# Designing a minibinder for a bacterial DUF3850 domain-containing protein

The target was a DUF3850 domain-containing protein from bacteria.

Target sequence: MRQHHDLKSIPDHFQPSTEGRKTFEIRKDDRNFQVGDTVTLHEYCYDYYTGRQVSGRISYIDRFAQQEGYVVFALEWIGMWIVQ

Starting binder: QKITAFNPPPPDIDFPPPLPTGYLKGETENSYIFEIKLKDKNSKIKVTVANSDGVEVKDVKIERDGGKVTVEISKKEIESSKRGYSIITVLFLN

The predicted pose of the binder on its target:
């Protein structure tokens, strides 16, 4: 059962994702992230969305060495959106 | 001066995602299927697709049903690029 997640990402974290250098997220697992779920990151700068978005799916999840309630998940980036 | 960084990352989107927004809706054997939700179902738009190297993807099927735009993109055309993803631009004409 696949879910979709919309997440904020600040510019300093968003840019490496668009470049394929950052293929993971560290997030509080408040929505039960699972392998196969889809994710869209929305670039968010202080109090507004810039209009840049990157979308993909979760390929791997790990809780090793994380603070309780946090997960690290890997993303396979598939599409980037530039919307006005 | 704007504050552009948070440490830790900002919280997840609580409600609702900003519009327009897009997501990977699904895939076929040969294609990725993206859905874009528009803010105004009557907006006039232009959709262009390029791969991660900035090269136009021509094998693209674009369908619209009011405020929903479906973009079907050949896996072969985007998986051959250096980073393996597409760049989808939505331009508002009016």
């Amino acid at each position: 059962m696949r879910q979709h997640h919309d997440l904020k990402s600040i510019p300093d974290h968003f840019q490496p994702s668009t470049e394929g250098r950052k293929t993971f997220e560290i997030r509080k697992d408040d929505r039960n992230f699972q392998v196969g779920d889809t994710v869209t990151l929305h670039e968010y700068c202080y109090d507004y969305y810039t209009g840049r978005q990157v979308s993909g799916r979760i390929s791997y999840i790990d809780r090793f060495a994380q603070q309780e309630g946090y997960v690290v998940f890997a993303l396979e980036w598939i599409g980037m959106w530039i919307v006005q | 001066q704007k504050i552009t960084a948070f440490n830790p990352p900002p919280p997840d989107i609580d409600f609702p995602p900003p519009l327009p927004t897009g997501y990977l809706k699904g895939e076929t054997e040969n294609s990725y299927i993206f859905e874009i939700k528009l803010k105004d179902k009557n907006s006039k738009i232009k959709v262009t697709v390029a791969n991660s190297d900035g090269v136009e993807v021509k094998d693209v099927k674009i369908e619209r049903d009011g405020g929903k735009v479906t973009v079907e993109i050949s896996k072969k055309e985007i998986e051959s690029s250096k980073r393996g993803y597409s760049i989808i631009t939505v331009l508002f004409l009016n």

Every structure and binding effect described here was predicted by computation, and none was measured.

## Around the target's Trp81

The first design changed Ile36 to Leu in the binder's second strand, where isoleucine rested against the target's Trp81. The change was expected to strengthen the complex, and it became the baseline. Leucine kept the contact, and binder Pro9 now reached target Arg27. Moving the side chain's branch outward may have improved the fit against the tryptophan ring.

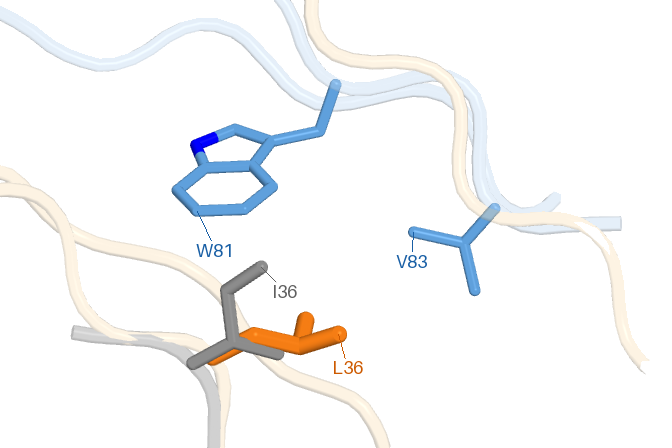
Ile36 to Leu near target Trp81 and Val83, with the old side chain gray, the new one orange and target residues blue. In every panel, a dashed line is a polar contact in that particular model; the text goes by what most predictions agree on, which may be fewer bonds.

Next came Gly22 to Leu in the first strand, where the glycine backbone hydrogen-bonded to target Thr40, Gln53 and Ser55. This binder was predicted to bind far more weakly than the baseline. Leucine kept those bonds and reached Trp81, but binder Pro20 lost target Val83. The spot probably had little room for a side chain.

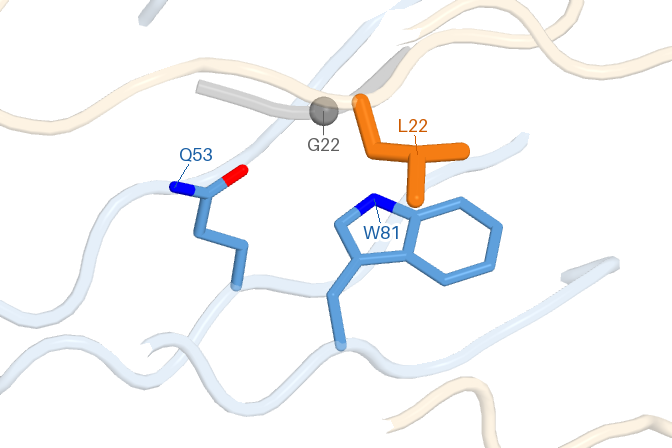
Gly22 to Leu beside target Gln53 and Trp81.

Binder Phe34, in the second strand, lay against target Ile78, Gly79 and Trp81. When Phe34 to Tyr was introduced, the modelled complex was much weaker. No reliable binding arrangement emerged. Tyrosine adds only a hydroxyl, which may have been crowded or left without a partner on this nonpolar patch.

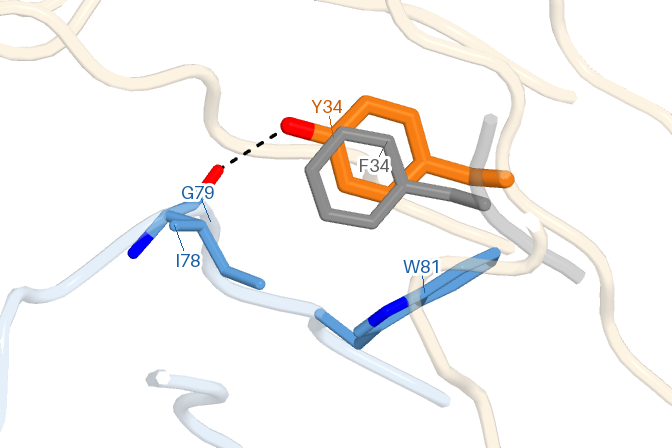
Phe34 to Tyr near target Ile78, Gly79 and Trp81.

## The proline-rich loop and first strand

One design paired Pro18 to Gly with Glu35 to Pro. The loop proline sat against target His42 and Tyr49, while the second-strand glutamate grazed Trp81. Against the baseline, the variant ranked far lower for predicted binding, and its placement was uncertain. Glycine loosens a loop and proline removes a backbone hydrogen-bond donor from a strand, so either could have been responsible.

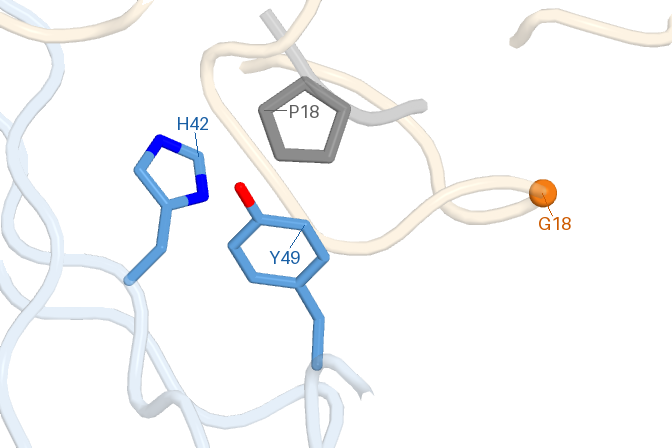
Pro18 to Gly near target His42 and Tyr49, with the variant laid onto the earlier design's pose.

Leu24 to Thr came with Glu35 to Gln. The first-strand leucine touched target Thr38, and Glu35 only brushed Trp81. With both introduced into the baseline, predicted binding declined sharply. The binder found no convincing position. Losing leucine's nonpolar bulk was a plausible cause, although the lost charge could also have mattered.

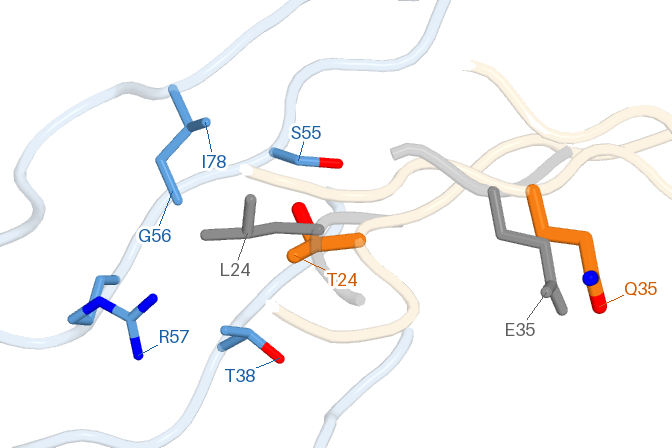
Leu24 to Thr and Glu35 to Gln, with target Thr38, Ser55, Arg57 and Ile78.

Another design combined Thr21 to Leu and Leu24 to Ser, replacing a hydrogen-bond partner of target His42 and the residue against Thr38. Its computed association with the target was strongly disfavored relative to the baseline. Again, the binder could not be placed with confidence. Leucine's side chain cannot hydrogen-bond and serine offers little nonpolar surface, so both were suspects.

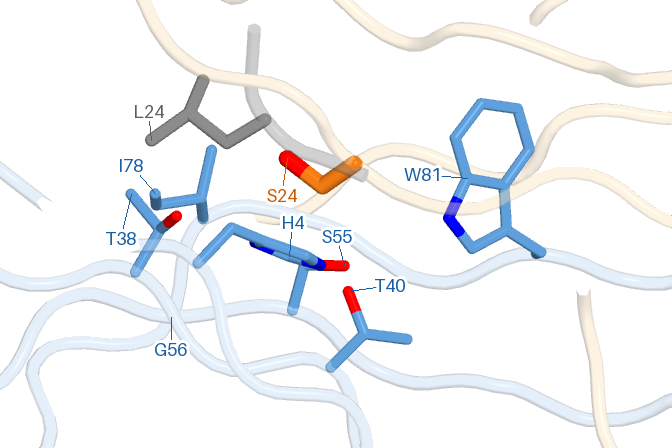
Leu24 to Ser among target residues including Thr38, Thr40, Ile78 and Trp81.

## The loop at the target's Glu19 and the surrounding strands

Leu36 to Glu was tried with Arg83 to Leu. Leu36 lay on target Trp81, and Arg83, in a binder loop, leaned on Glu19. The pair was expected to weaken the complex greatly. The binder shifted: Glu36 still met Trp81, but Leu83 had no consistent partner, and binder Ile13 left target Asp6 and Lys8. A charge against the tryptophan may have been costly, though it was not tested alone.

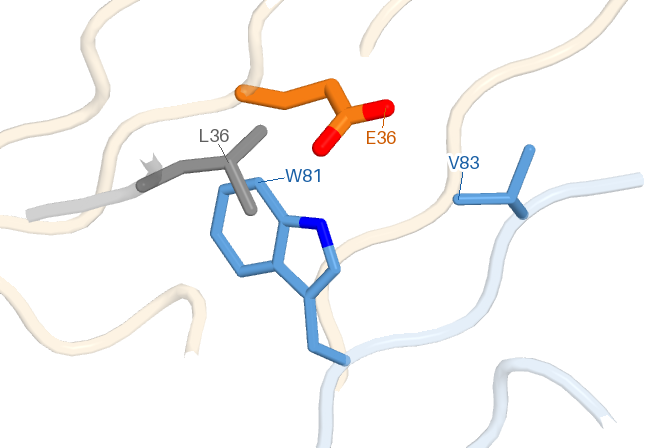
Leu36 to Glu near target Trp81 and Val83.

The next design changed Ile13 to Leu and Arg83 to Lys. The loop isoleucine touched target Asp6, Lys8, His42 and Tyr49, and the arginine touched Glu19. This binder was predicted to bind more weakly than the baseline. Leu13 traded Asp6 for Leu7, and Lys83 stayed on Glu19. Elsewhere, binder Phe92 lost its backbone bonding to target Gln84 and Pro9 left Arg27, so these conservative changes may have had distant effects.

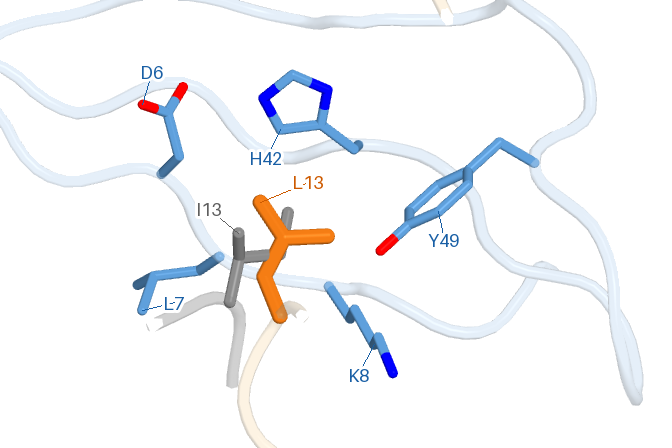
Ile13 to Leu with target Asp6, Leu7, Lys8, His42 and Tyr49.

Gly22 to Pro was joined by Phe34 to Tyr, altering the backbone bonded to target Thr40, Gln53 and Ser55 and the ring on Ile78, Gly79 and Trp81. The modelled complex was far weaker, with no dependable pose. The tyrosine had already caused a large predicted loss alone, so proline's share was unknown.

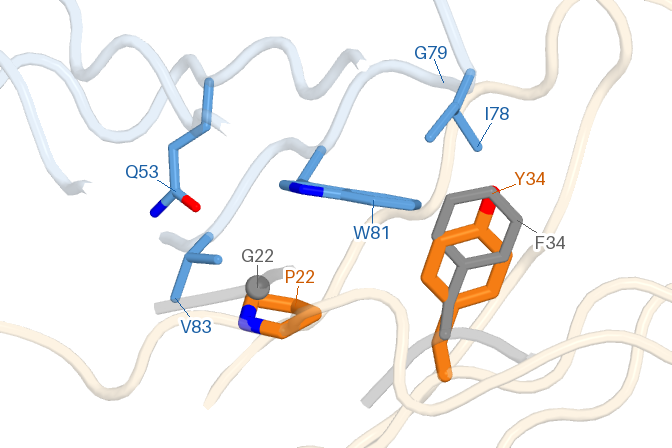
Gly22 to Pro and Phe34 to Tyr near target Gln53, Ile78, Gly79 and Trp81.

Arg83 to Leu returned alongside Ser86 to Ala. Arg83 touched target Glu19, while Ser86, in the sixth strand, paired its backbone with Ile78 and Met80. The variant ranked above the baseline for predicted binding, and both changes were carried forward. Those contacts survived, binder Tyr85 settled against target Thr18, and binder Lys25 gained a backbone hydrogen bond to target Arg2. Less polar side chains may have suited this edge, but neither change could claim the credit alone.

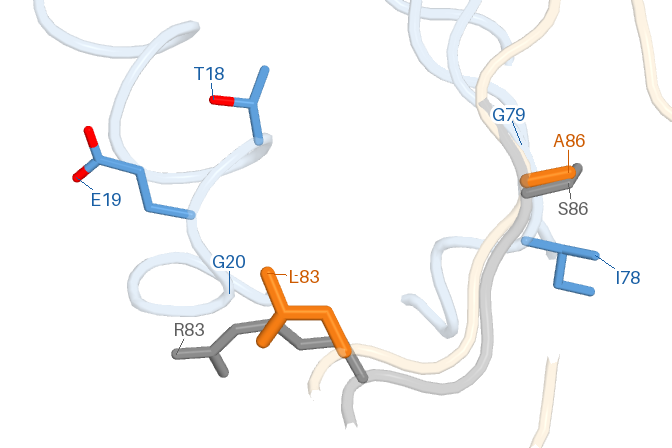
Ser86 to Ala and Arg83 to Leu near target Thr18, Glu19, Ile78 and Gly79.

Leu24 to Glu and Leu83 to Trp replaced the leucines against target Thr38 and Glu19. When they entered the baseline, predicted binding fell steeply. Glu24 left Thr38 for Ile78 and a salt bridge with Arg57, while Trp83 covered Glu19 and Gly20. The new contacts did not explain the loss, though a salt bridge may not repay the cost of drawing a charge out of water.

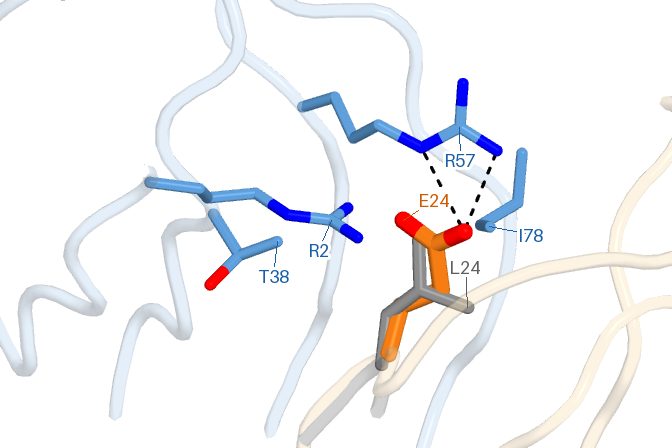
Leu24 to Glu with target Arg2, Thr38, Arg57 and Ile78.

## The outer loop and the paired strands

Pro8 to Asn altered a binder loop residue with no lasting target contact. Computed association was on par with the baseline, and the change was not kept. Asparagine found no steady partner either. Binder Asp12 no longer sat near the like-charged target Asp30, without evident benefit.

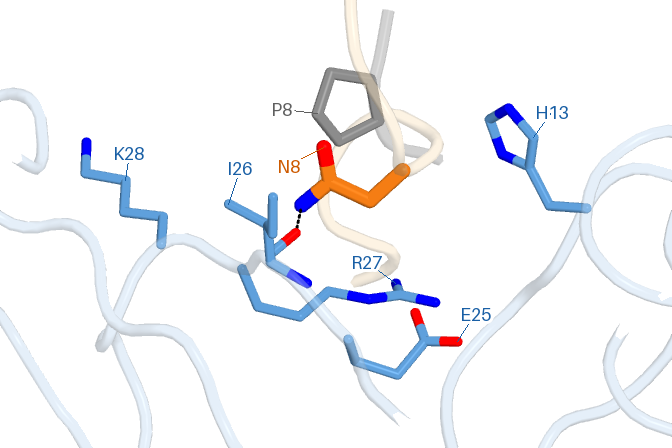
Pro8 to Asn near target His13, Glu25, Ile26, Arg27 and Lys28.

Thr21 to Tyr came with Ala86 to Thr. Thr21 rested on target His42, and Ala86 was backbone-bonded to Ile78 and Met80. Together they were expected to weaken the complex substantially. Both positions kept their partners, but binder Leu19, Gly22 and Lys25 lost contacts with target Tyr49, Thr40 and Arg2, respectively. Extra bulk at either site may have nudged the first strand out of place.

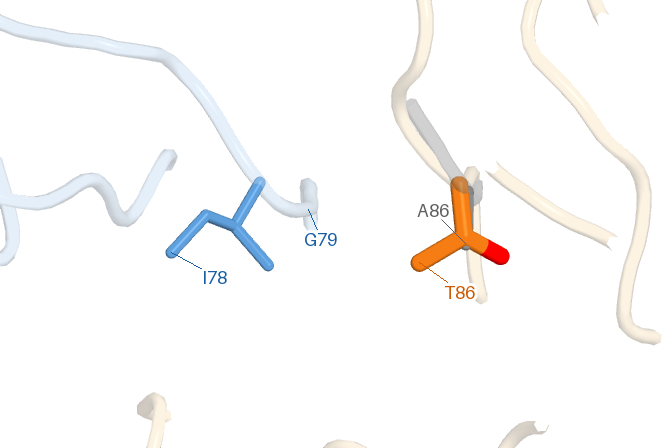
Ala86 to Thr beside target Ile78 and Gly79.

Gly22 to Phe was tested alone, at a glycine now hydrogen-bonded to target Thr40 and Gln53. This binder was predicted to bind much more weakly than the baseline. The ring reached Gln53, Ser55, Met80 and Trp81, but the Thr40 bond disappeared. As with leucine, added contact probably came at the price of crowding.

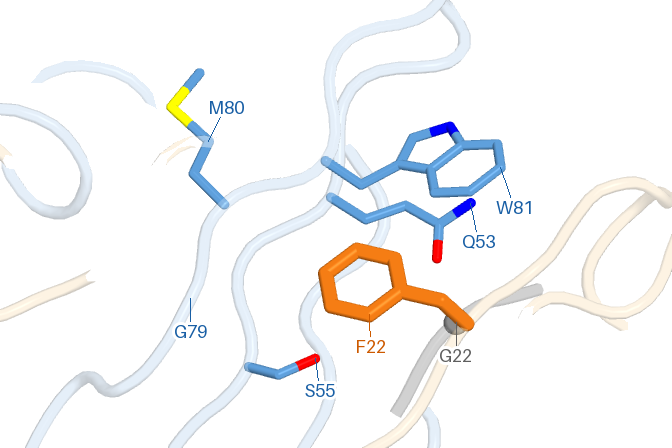
Gly22 to Phe among target Gln53, Ser55, Gly79, Met80 and Trp81.

Binder Ile88, in the sixth strand, paired its backbone with target Met80 and Ile82 and laid its side chain on Trp81. With Ile88 to Ser, the modelled complex was far weaker, and no trustworthy pose remained. Serine can make the same backbone bonds, which suggested that isoleucine's nonpolar bulk and preference for strands supported the pairing.

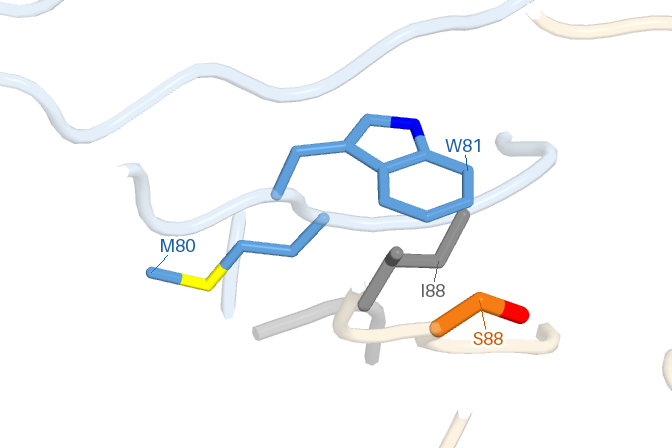
Ile88 to Ser beside target Met80 and Trp81.

Lys25 to Arg changed a first-strand residue with a backbone hydrogen bond to target Arg2. The variant ranked about level with the baseline for predicted binding and was set aside. The bond persisted, as might be expected for a contact made through the backbone.

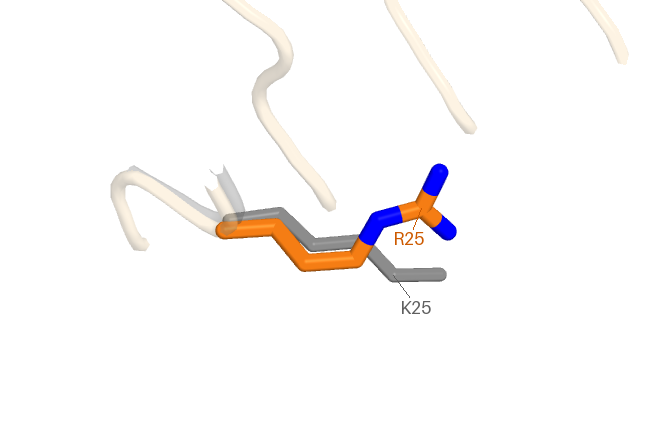
Lys25 to Arg, with no target residue close enough to be drawn.

## The edges of the interface

Near the end of the sixth strand, binder Phe92 lay against target Val83. When Phe92 to Asn was introduced, predicted binding improved, making this the new baseline. Asn92 formed backbone bonding with target Gln84, and binder Val90 took over the contact with Val83. Removing the large ring may have let the strands pair further along.

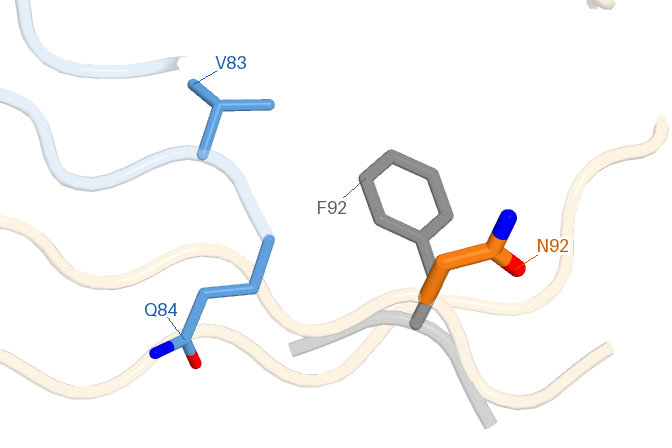
Phe92 to Asn beside target Val83 and Gln84.

Pro9 to Thr replaced a loop residue that only skimmed target Ile26 and Arg27. Its computed association roughly matched the baseline's, so proline stayed. Threonine just brushed Arg27, suggesting that this position contributed little.

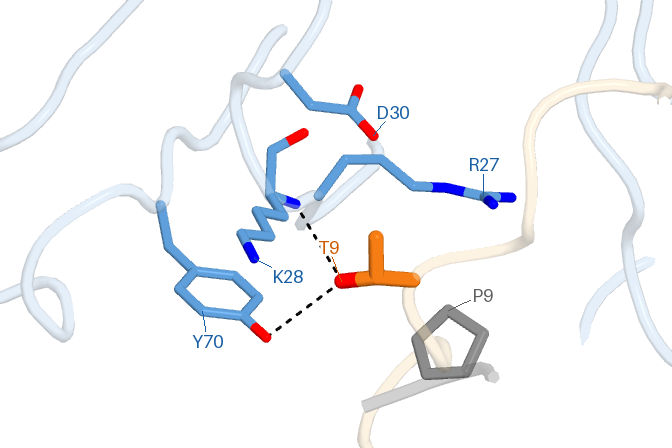
Pro9 to Thr near target Arg27, Lys28, Asp30 and Tyr70, with the old binder laid onto the new pose.

Leu24 to Val was paired with Leu83 to Asn, again replacing the residues on target Thr38 and Glu19. The changes were expected to weaken the complex, and neither was kept. Val24 met Ser55 and Ile78 instead of Thr38, while Asn83 made only glancing contact with Thr18, Glu19 and Gly20. Poorer packing at either site could have explained the decline.

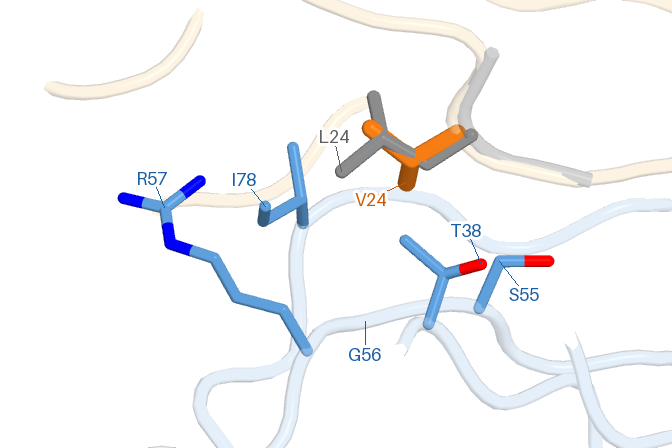
Leu24 to Val with target Thr38, Ser55, Gly56, Arg57 and Ile78.

## What this target wants

The best design carried Ile36 to Leu, Arg83 to Leu, Ser86 to Ala and Phe92 to Asn. It ranked far above the start for predicted binding, with a confidently modelled interface.

Final binder: QKITAFNPPPPDIDFPPPLPTGYLKGETENSYIFELKLKDKNSKIKVTVANSDGVEVKDVKIERDGGKVTVEISKKEIESSKLGYAIITVLNLN

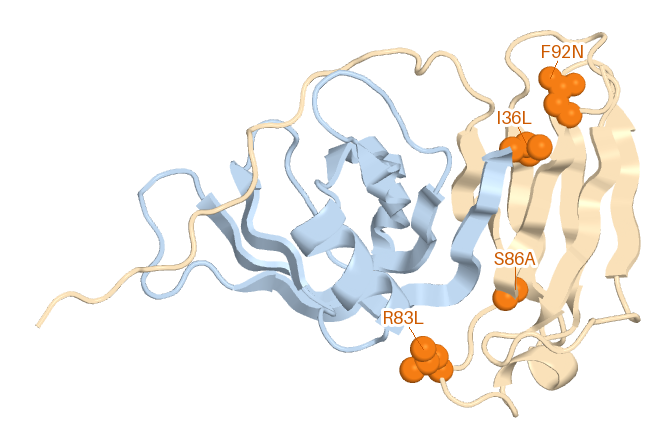
The whole final complex, with the target pale blue, the binder pale orange and side chains differing from the start as orange spheres.

The predictions favored a binder strand running along target Ile78 to Gln84, paired through the backbones of Ala86, Ile88, Val90 and Asn92. Beside it, they favored nonpolar cover for target Trp81 from binder Phe34, Leu36 and Ile88. Tyrosine at position 34 and serine at 88 were each strongly disfavored, as was a design with glutamate at 36.

In the binder's first strand, the predictions favored glycine at position 22, hydrogen-bonded to target Thr40 and Gln53. Thr21 against His42 and Leu24 against Thr38 also looked worth keeping, although their replacements always came with other changes. Leu83 by target Glu19 and a small Ala86 were favored as a pair, while binder positions 8, 9 and 25 tolerated the substitutions tried. Above all, the predictions argued against bulk at position 22 and added polarity around the target's Trp81.